Biochemist: The target is the RNA polymerase sigma-70 factor from Gammaproteobacteria.

Target sequence: MKETMQIEKLLCEYAPLMARIAATFEANKSLQDELIQEISLAVWRAFEGAPKEGGSGFRGEASVKTFVAKVAHNKAVDHVIKEQRRQEFTHEGEFDSSHTTSASSSRDATLQENAMDLMTGLRQLEIKHRQVLALLLEGFSQLEIASMLGIKESAVAKRVSRARQQLTQIMGQQP

Starting minibinder: MTNEERAKIIFNIAKARMPPDKDDLSDFRILGEVAADFFRENPLSQDERGEIMKLLLDNLIELAKAKRKGKFKKYKFKD

Co-folded model of the target and the binder:
């Protein structure tokens, strides 16, 4: 019973983190909001389903921030994969919203993308490189990232090196 | 002026605009906007911009670690 009020406070405390992760993987504001809702629900379910004395879901993580970030990244990656599959299917036979033929099509997103926006550059990275760099930008160590992603620390280091190189190339190309 | 000096200028201007106690997306946006303004007013080669952006990215990562530890205000640009 400690319980619903505590989890609601926790969701409010970590809402900015969930929003940052959603925005890293999705540029469309409406889809970001949907992704944030899915992340929030997944976090809520993990806390409600955990045994009282620190169940496997929450107790398996070093901190609440680490757990929330892991859940958020898992949901965000699933979202990107689903959206890529949808867009590839739709783009082949129908509508192409990435054309941006309208001057008013995305005022906030356009401004963010044209102004040396690190988020725009981050979104151009492959998912595996984007994941590790996004987690570094949240302040996690490479060891923590390795544990969160279930890969070796040497693999994280390699992904970090590639992600840094790719992002600086992307950002250096913009005037 | 060296690329380290340019990166330090950009970072310090951006950091002064960042909320010290608020986790939000503005940190990334502010850094990118300050860098874009600087490059617009100070034309540089693509290689020079890349070097500056690498320094800025490295420092943003370290700033995020500092912010997680409650040490945002103490963080200083590192070359």
């Amino acid at each position: 019973m400690k319980e619903t009020m505590q989890i609601e406070k926790l969701l409010c405390e970590y809402a900015p983190l969930m929003a940052r992760i959603a925005a890293t993987f999705e540029a469309n504001k409406s889809l970001q909001d949907e992704l944030i809702q899915e992340i929030s629900l997944a976090v809520w379910r993990a806390f409600e389903g955990a045994p009282k004395e620190g169940g496997s879901g929450f107790r398996g993580e070093a901190s609440v921030k680490t757990f929330v970030a892991k859940v958020a990244h898992n949901k965000a990656v699933d979202h990107v994969i689903k959206e890529q599959r949808r867009q590839e299917f739709t783009h082949e036979g129908e509508f192409d919203s990435s054309h941006t033929t309208s001057a008013s099509s995305s005022r906030d997103a356009t401004l963010q993308e044209n102004a040396m926006d690190l988020m725009t550059g981050l979104r151009q990275l492959e998912i595996k490189h984007r994941q590790v760099l996004a987690l570094l930008l949240e302040g996690f160590s490479q060891l923590e990232i390795a544990s969160m992603l279930g890969i070796k620390e040497s693999a994280v280091a390699k992904r970090v090196s590639r992600a840094r190189q790719q992002l600086t190339q992307i950002m250096g190309q913009q005037p | 002026m060296t690329n380290e000096e340019r990166a330090k200028i950009i970072f310090n201007i951006a950091k002064a605009r960042m909320p010290p106690d608020k986790d939000d997306l503005s940190d990334f946006r502010i850094l990118g906007e300050v860098a874009a303004d600087f490059f617009r007013e100070n034309p540089l080669s693509q290689d020079e911009r890349g070097e500056i952006m690498k320094l800025l990215l490295d420092n943003l990562i370290e700033l995020a670690k500092a912010k997680r530890k409650g040490k945002f205000k103490k963080y200083k640009f590192k070359d």

Structural biologist: All structures and outcomes here are computed predictions, unverified by measurement.

Biochemist: Binder loop residue D23 makes a backbone hydrogen bond to target R20. Relative to the starting template, would D23I be expected to raise or lower binding?

Structural biologist: Raise it greatly, most likely. Isoleucine keeps that bond and packs against target R20 and E138, probably helped by removing a negative charge near the glutamate. This variant becomes the template.

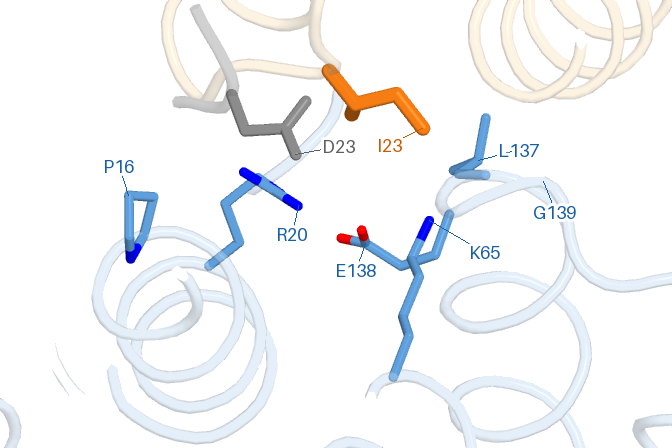
D23I near target R20 and E138, with the old side chain gray, the new orange and target residues blue. Throughout, dashed lines are the polar contacts of just the one model drawn; some don't hold up in repeat predictions, and the text doesn't count them.

Biochemist: G32, in binder helix 2, has no stable contact. Where would G32N stand against the template?

Structural biologist: Behind it, by prediction. Asparagine only grazes target M116, D117 and M171, perhaps adding a polar group without a good partner.

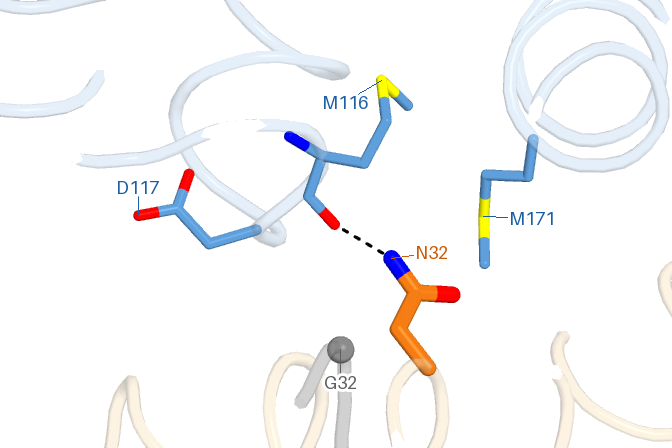
G32N with target M116, D117 and M171.

Biochemist: D58, in binder helix 3, forms a salt bridge with target R164. If built, would D58F beat the template?

Structural biologist: Probably not; it would fall far short. The ring rests against R164, apparently too little compensation for the salt bridge, and binder I23 loses its hold on target R20.

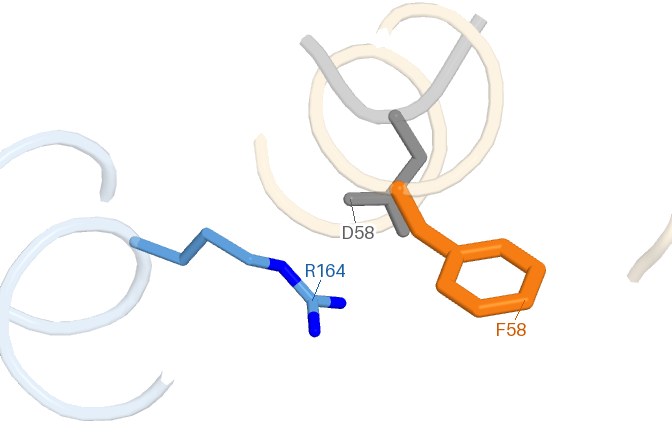
D58F beside target R164.

Biochemist: A64, in binder helix 3, touches target L137. Is A64L predicted to raise or lower binding?

Structural biologist: Lower it sharply, most likely. Leucine still touches L137, but binder I61 no longer does, suggesting that the extra bulk displaces a neighbour.

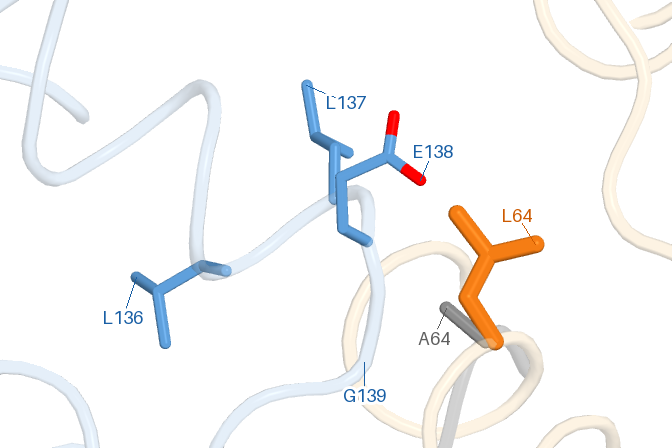
A64L with target L136 through G139.

Biochemist: Binder G32 and D47 lack stable contacts, while K54, in helix 3 with D47, touches target T168. Where would a variant combining G32N, D47E and K54V stand?

Structural biologist: Predicted ahead, so it becomes the template. The binder shifts, and V54 meets target R164, L167 and T168. N32 now hydrogen-bonds to target D117 and the L118 backbone, while E47 just brushes target G172. The shift may give asparagine the partners it lacked alone, but no single edit can take the credit.

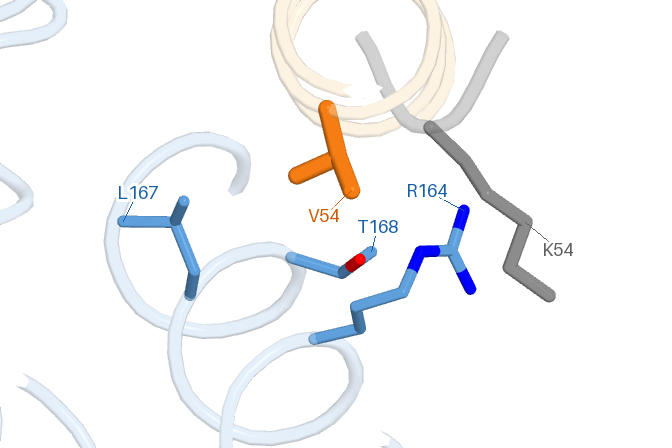
K54V with target R164, L167 and T168.

Biochemist: L60, in binder helix 3, lies against target L137. Would L60F beat the template?

Structural biologist: Probably not; it would fall short. Phenylalanine keeps that contact, while others are both gained and lost elsewhere, leaving no clear explanation.

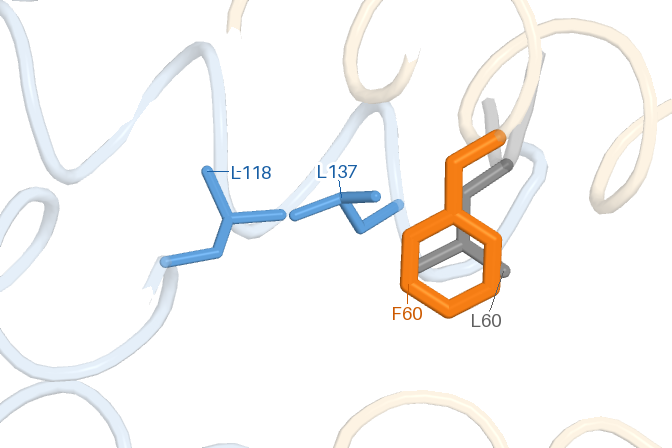
L60F with target L118 and L137.

Biochemist: F28, in binder helix 2, touches target L118, M119 and L137. In helix 3, D58 pairs with target R164, and R68 with target E144 while touching G139 and F140. Would F28I, D58Q and R68L together be expected to raise or lower binding?

Structural biologist: Lower it greatly, most likely. The binder shifts, I28 retains only target M119, Q58 hydrogen-bonds to R164, and L68 scarcely reaches target K65. Reduced packing and two lost salt bridges may all contribute.

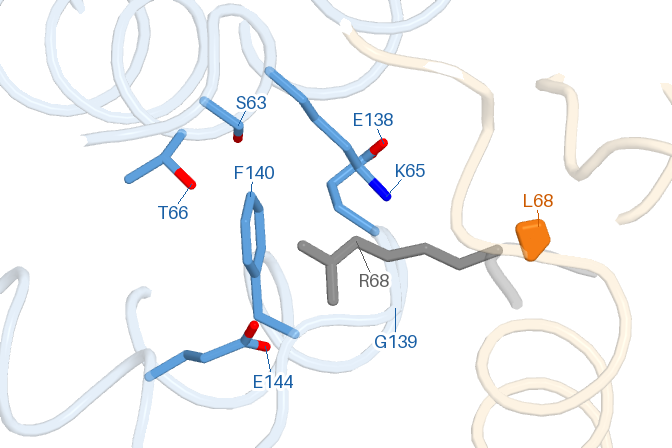
R68L with target K65, G139, F140 and E144.

Biochemist: Binder D58 still pairs with target R164. Where would D58F stand against the present template?

Structural biologist: Ahead, the predictions say, and it is carried forward. The ring now reaches target L133 and V160 as well as R164. The shift accompanying G32N, D47E and K54V plausibly brings enough hydrophobic surface within reach to repay the lost salt bridge.

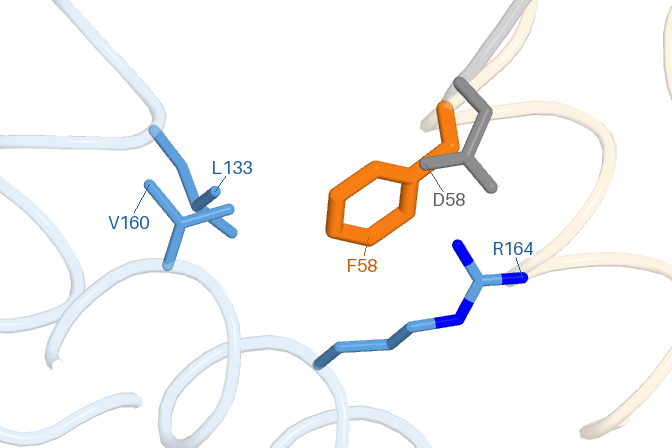
D58F with target L133, V160 and R164.

Biochemist: G50, in binder helix 3, skims target M171 and G172. If built, would G50L beat the template?

Structural biologist: Probably not; it would do worse. Leucine contacts M171, but binder M53 loses its packing there and Q46 its backbone hydrogen bond. The larger residue seems to crowd them out.

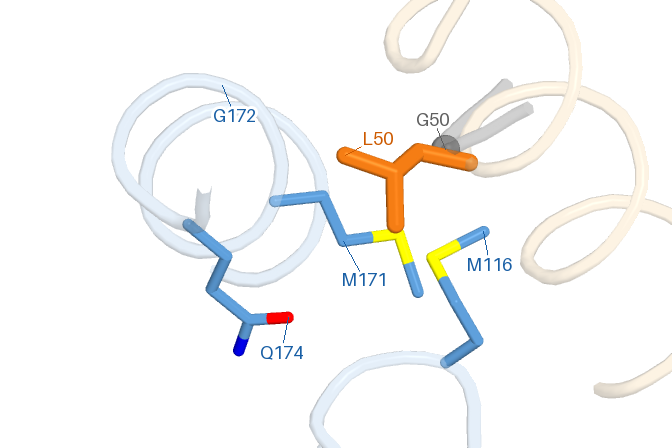
G50L with target M171 and G172.

Biochemist: I61, in binder helix 3, sits against target L136 and L137. Would I61H be expected to raise or lower binding?

Structural biologist: Lower it severely, most likely. This variant cannot be placed reliably on the target, so its contacts are unknown. A polar ring may suit those leucines poorly.

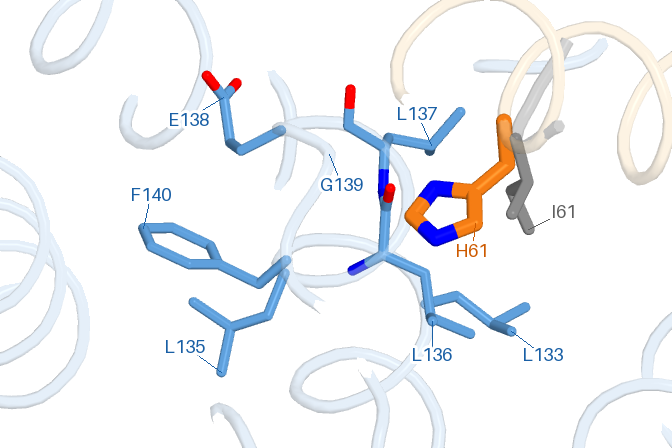
I61H laid onto the earlier design's pose, near target L136 and L137.

Biochemist: Binder loop residue K74 has no lasting target contact. Where would K74E stand?

Structural biologist: Level with the template, by prediction. Glutamate finds no partner either, which probably explains why reversing the charge matters little. The template keeps K74.

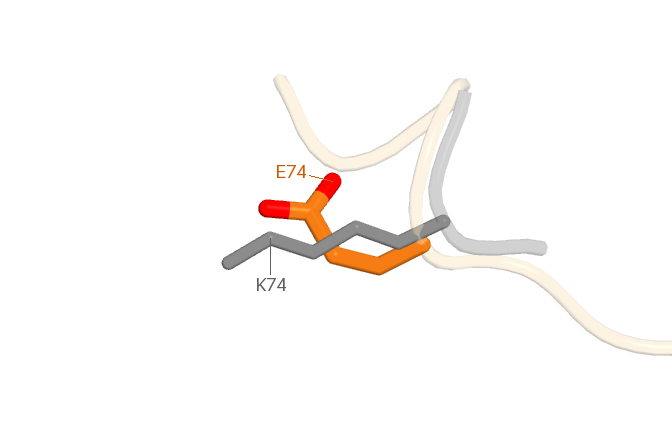
K74E, with no target residue close enough to draw.

Biochemist: Q46, in binder helix 3, hydrogen-bonds to the target's M171 backbone and touches G172, Q173 and Q174. Would Q46V beat the template?

Structural biologist: Probably not; they'd be even. Valine keeps the packing without the hydrogen bond, suggesting that bond adds little.

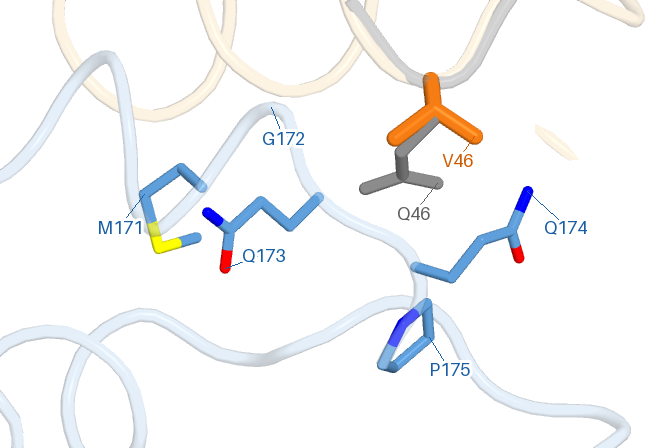
Q46V with target M171 through P175.

Biochemist: R49, in binder helix 3, has no consistent contact in this template. Is R49F predicted to raise or lower binding?

Structural biologist: Neither; predicted binding stays about the same. Phenylalanine picks up target M171 as binder V54 loses it, possibly an even trade.

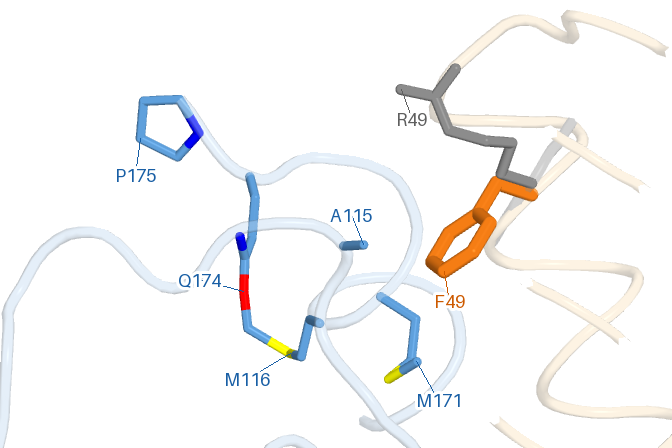
R49F with target M116, M171 and Q174.

Biochemist: With binder I61 resting on target L136 and L137, where would I61Y stand?

Structural biologist: Far behind the template, as modelled. Tyrosine contacts target R20, L137 and E138, the binder shifts, and its I23 loses both R20 and E138. The large ring appears to intrude on the loop's site.

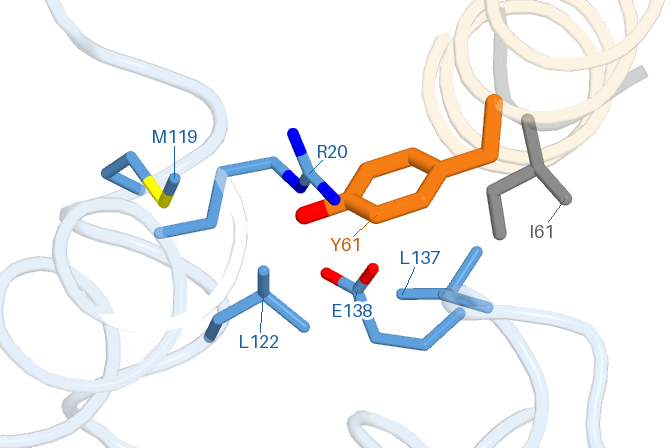
I61Y with target R20, L137 and E138, the old binder laid onto the new pose.

Biochemist: L25, in binder helix 2, touches target R20, Q46 touches target M171 through Q174, and I61 the two target leucines. Would L25Q, Q46L and I61V together beat the template?

Structural biologist: Probably not; they'd be about level. Q25 keeps R20, L46 keeps only Q174, and V61 keeps both leucines, though binder F58 loses target V160. Valine, branched and hydrophobic like isoleucine, seems acceptable in this combination.

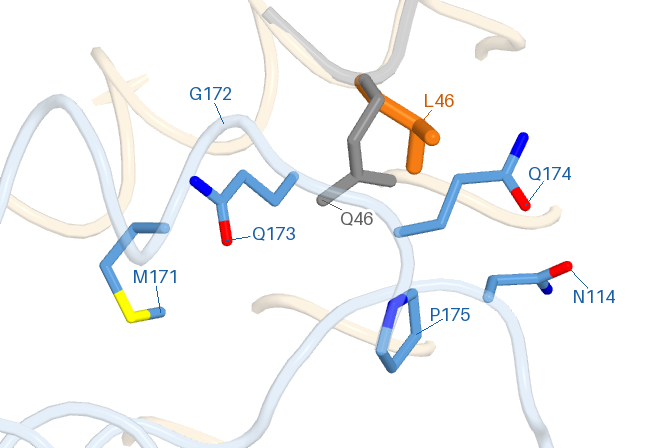
Q46L with target N114 and M171 through P175.

Biochemist: In binder helix 3, M53 touches target L118 and M171, F58 touches target L133, V160 and R164, and R68 engages target G139, F140 and E144. Would M53R, F58V and R68E together be expected to raise or lower binding?

Structural biologist: Lower it greatly, most likely. R53 keeps its contacts, adding target M116 and a hydrogen bond to the P175 backbone. V58 retains only R164, and E68 trades its partners for a salt bridge with target K65. Losses at 58 and 68 may outweigh the gains, though the edits aren't separated.

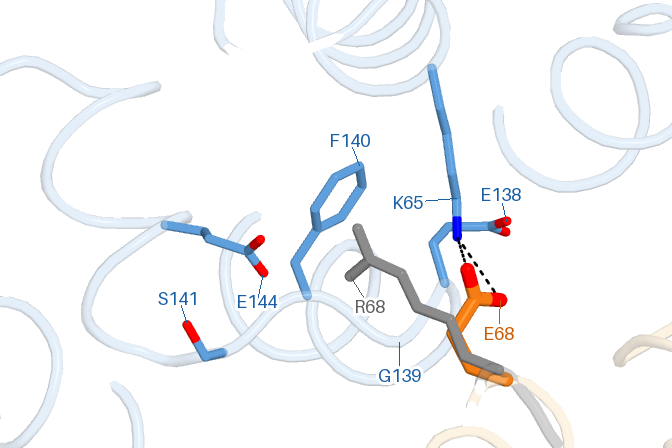
R68E with target K65, G139, F140 and E144.

Biochemist: Binder Q46 still contacts target M171 through Q174. Where would Q46L alone stand?

Structural biologist: Predicted level, so the template stays. Leucine touches only Q174, again suggesting that glutamine's hydrogen bond is dispensable.

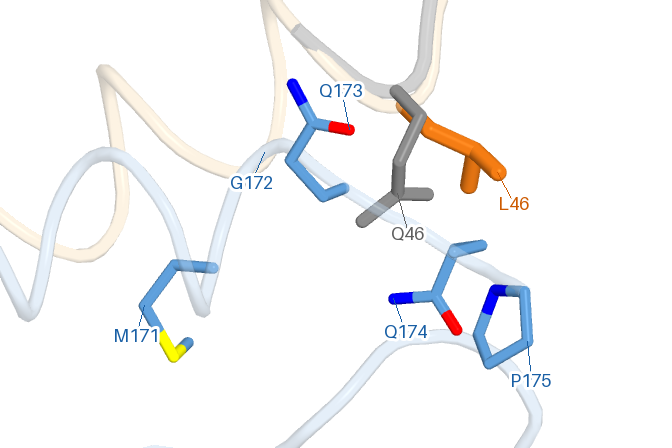
Q46L with target M171 through P175.

Biochemist: Which design ranks best overall?

Structural biologist: The variant carrying D23I, G32N, D47E, K54V and D58F. Its interface is confidently modelled, and it is predicted to bind far better than the start.

Its sequence: MTNEERAKIIFNIAKARMPPDKIDLSDFRILNEVAADFFRENPLSQEERGEIMVLLLFNLIELAKAKRKGKFKKYKFKD

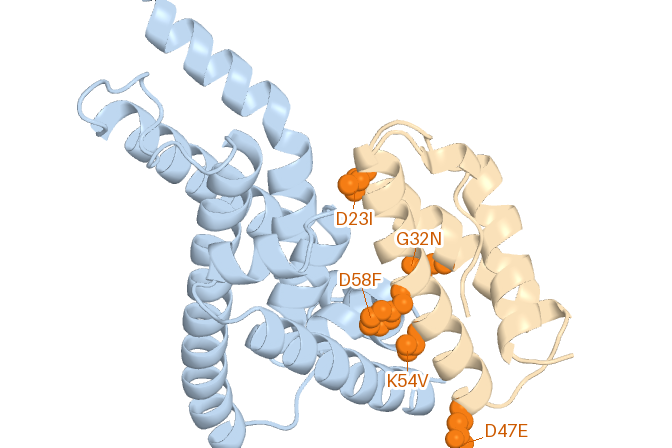
The final complex, target pale blue and binder pale orange, with side chains that differ from the start as orange spheres.

Biochemist: What does this target want from a binder?

Structural biologist: The predictions favor a hydrophobic core, with binder F28, L57, L60 and I61 around target L137, and binder M53 and V54 against target M171. Around it, they favor isoleucine at 23 beside target R20 and E138, and probably arginine at 68 facing target E144. Asparagine at 32 and phenylalanine at 58 depend on context, apparently needing to reach the target's L118 backbone and its L133 and V160, respectively.

Binder positions 46, 49 and 74 tolerate the replacements tried. The predictions favor keeping 50 and 64 small, and avoiding rings at 60 and 61, where branched aliphatic side chains fare better.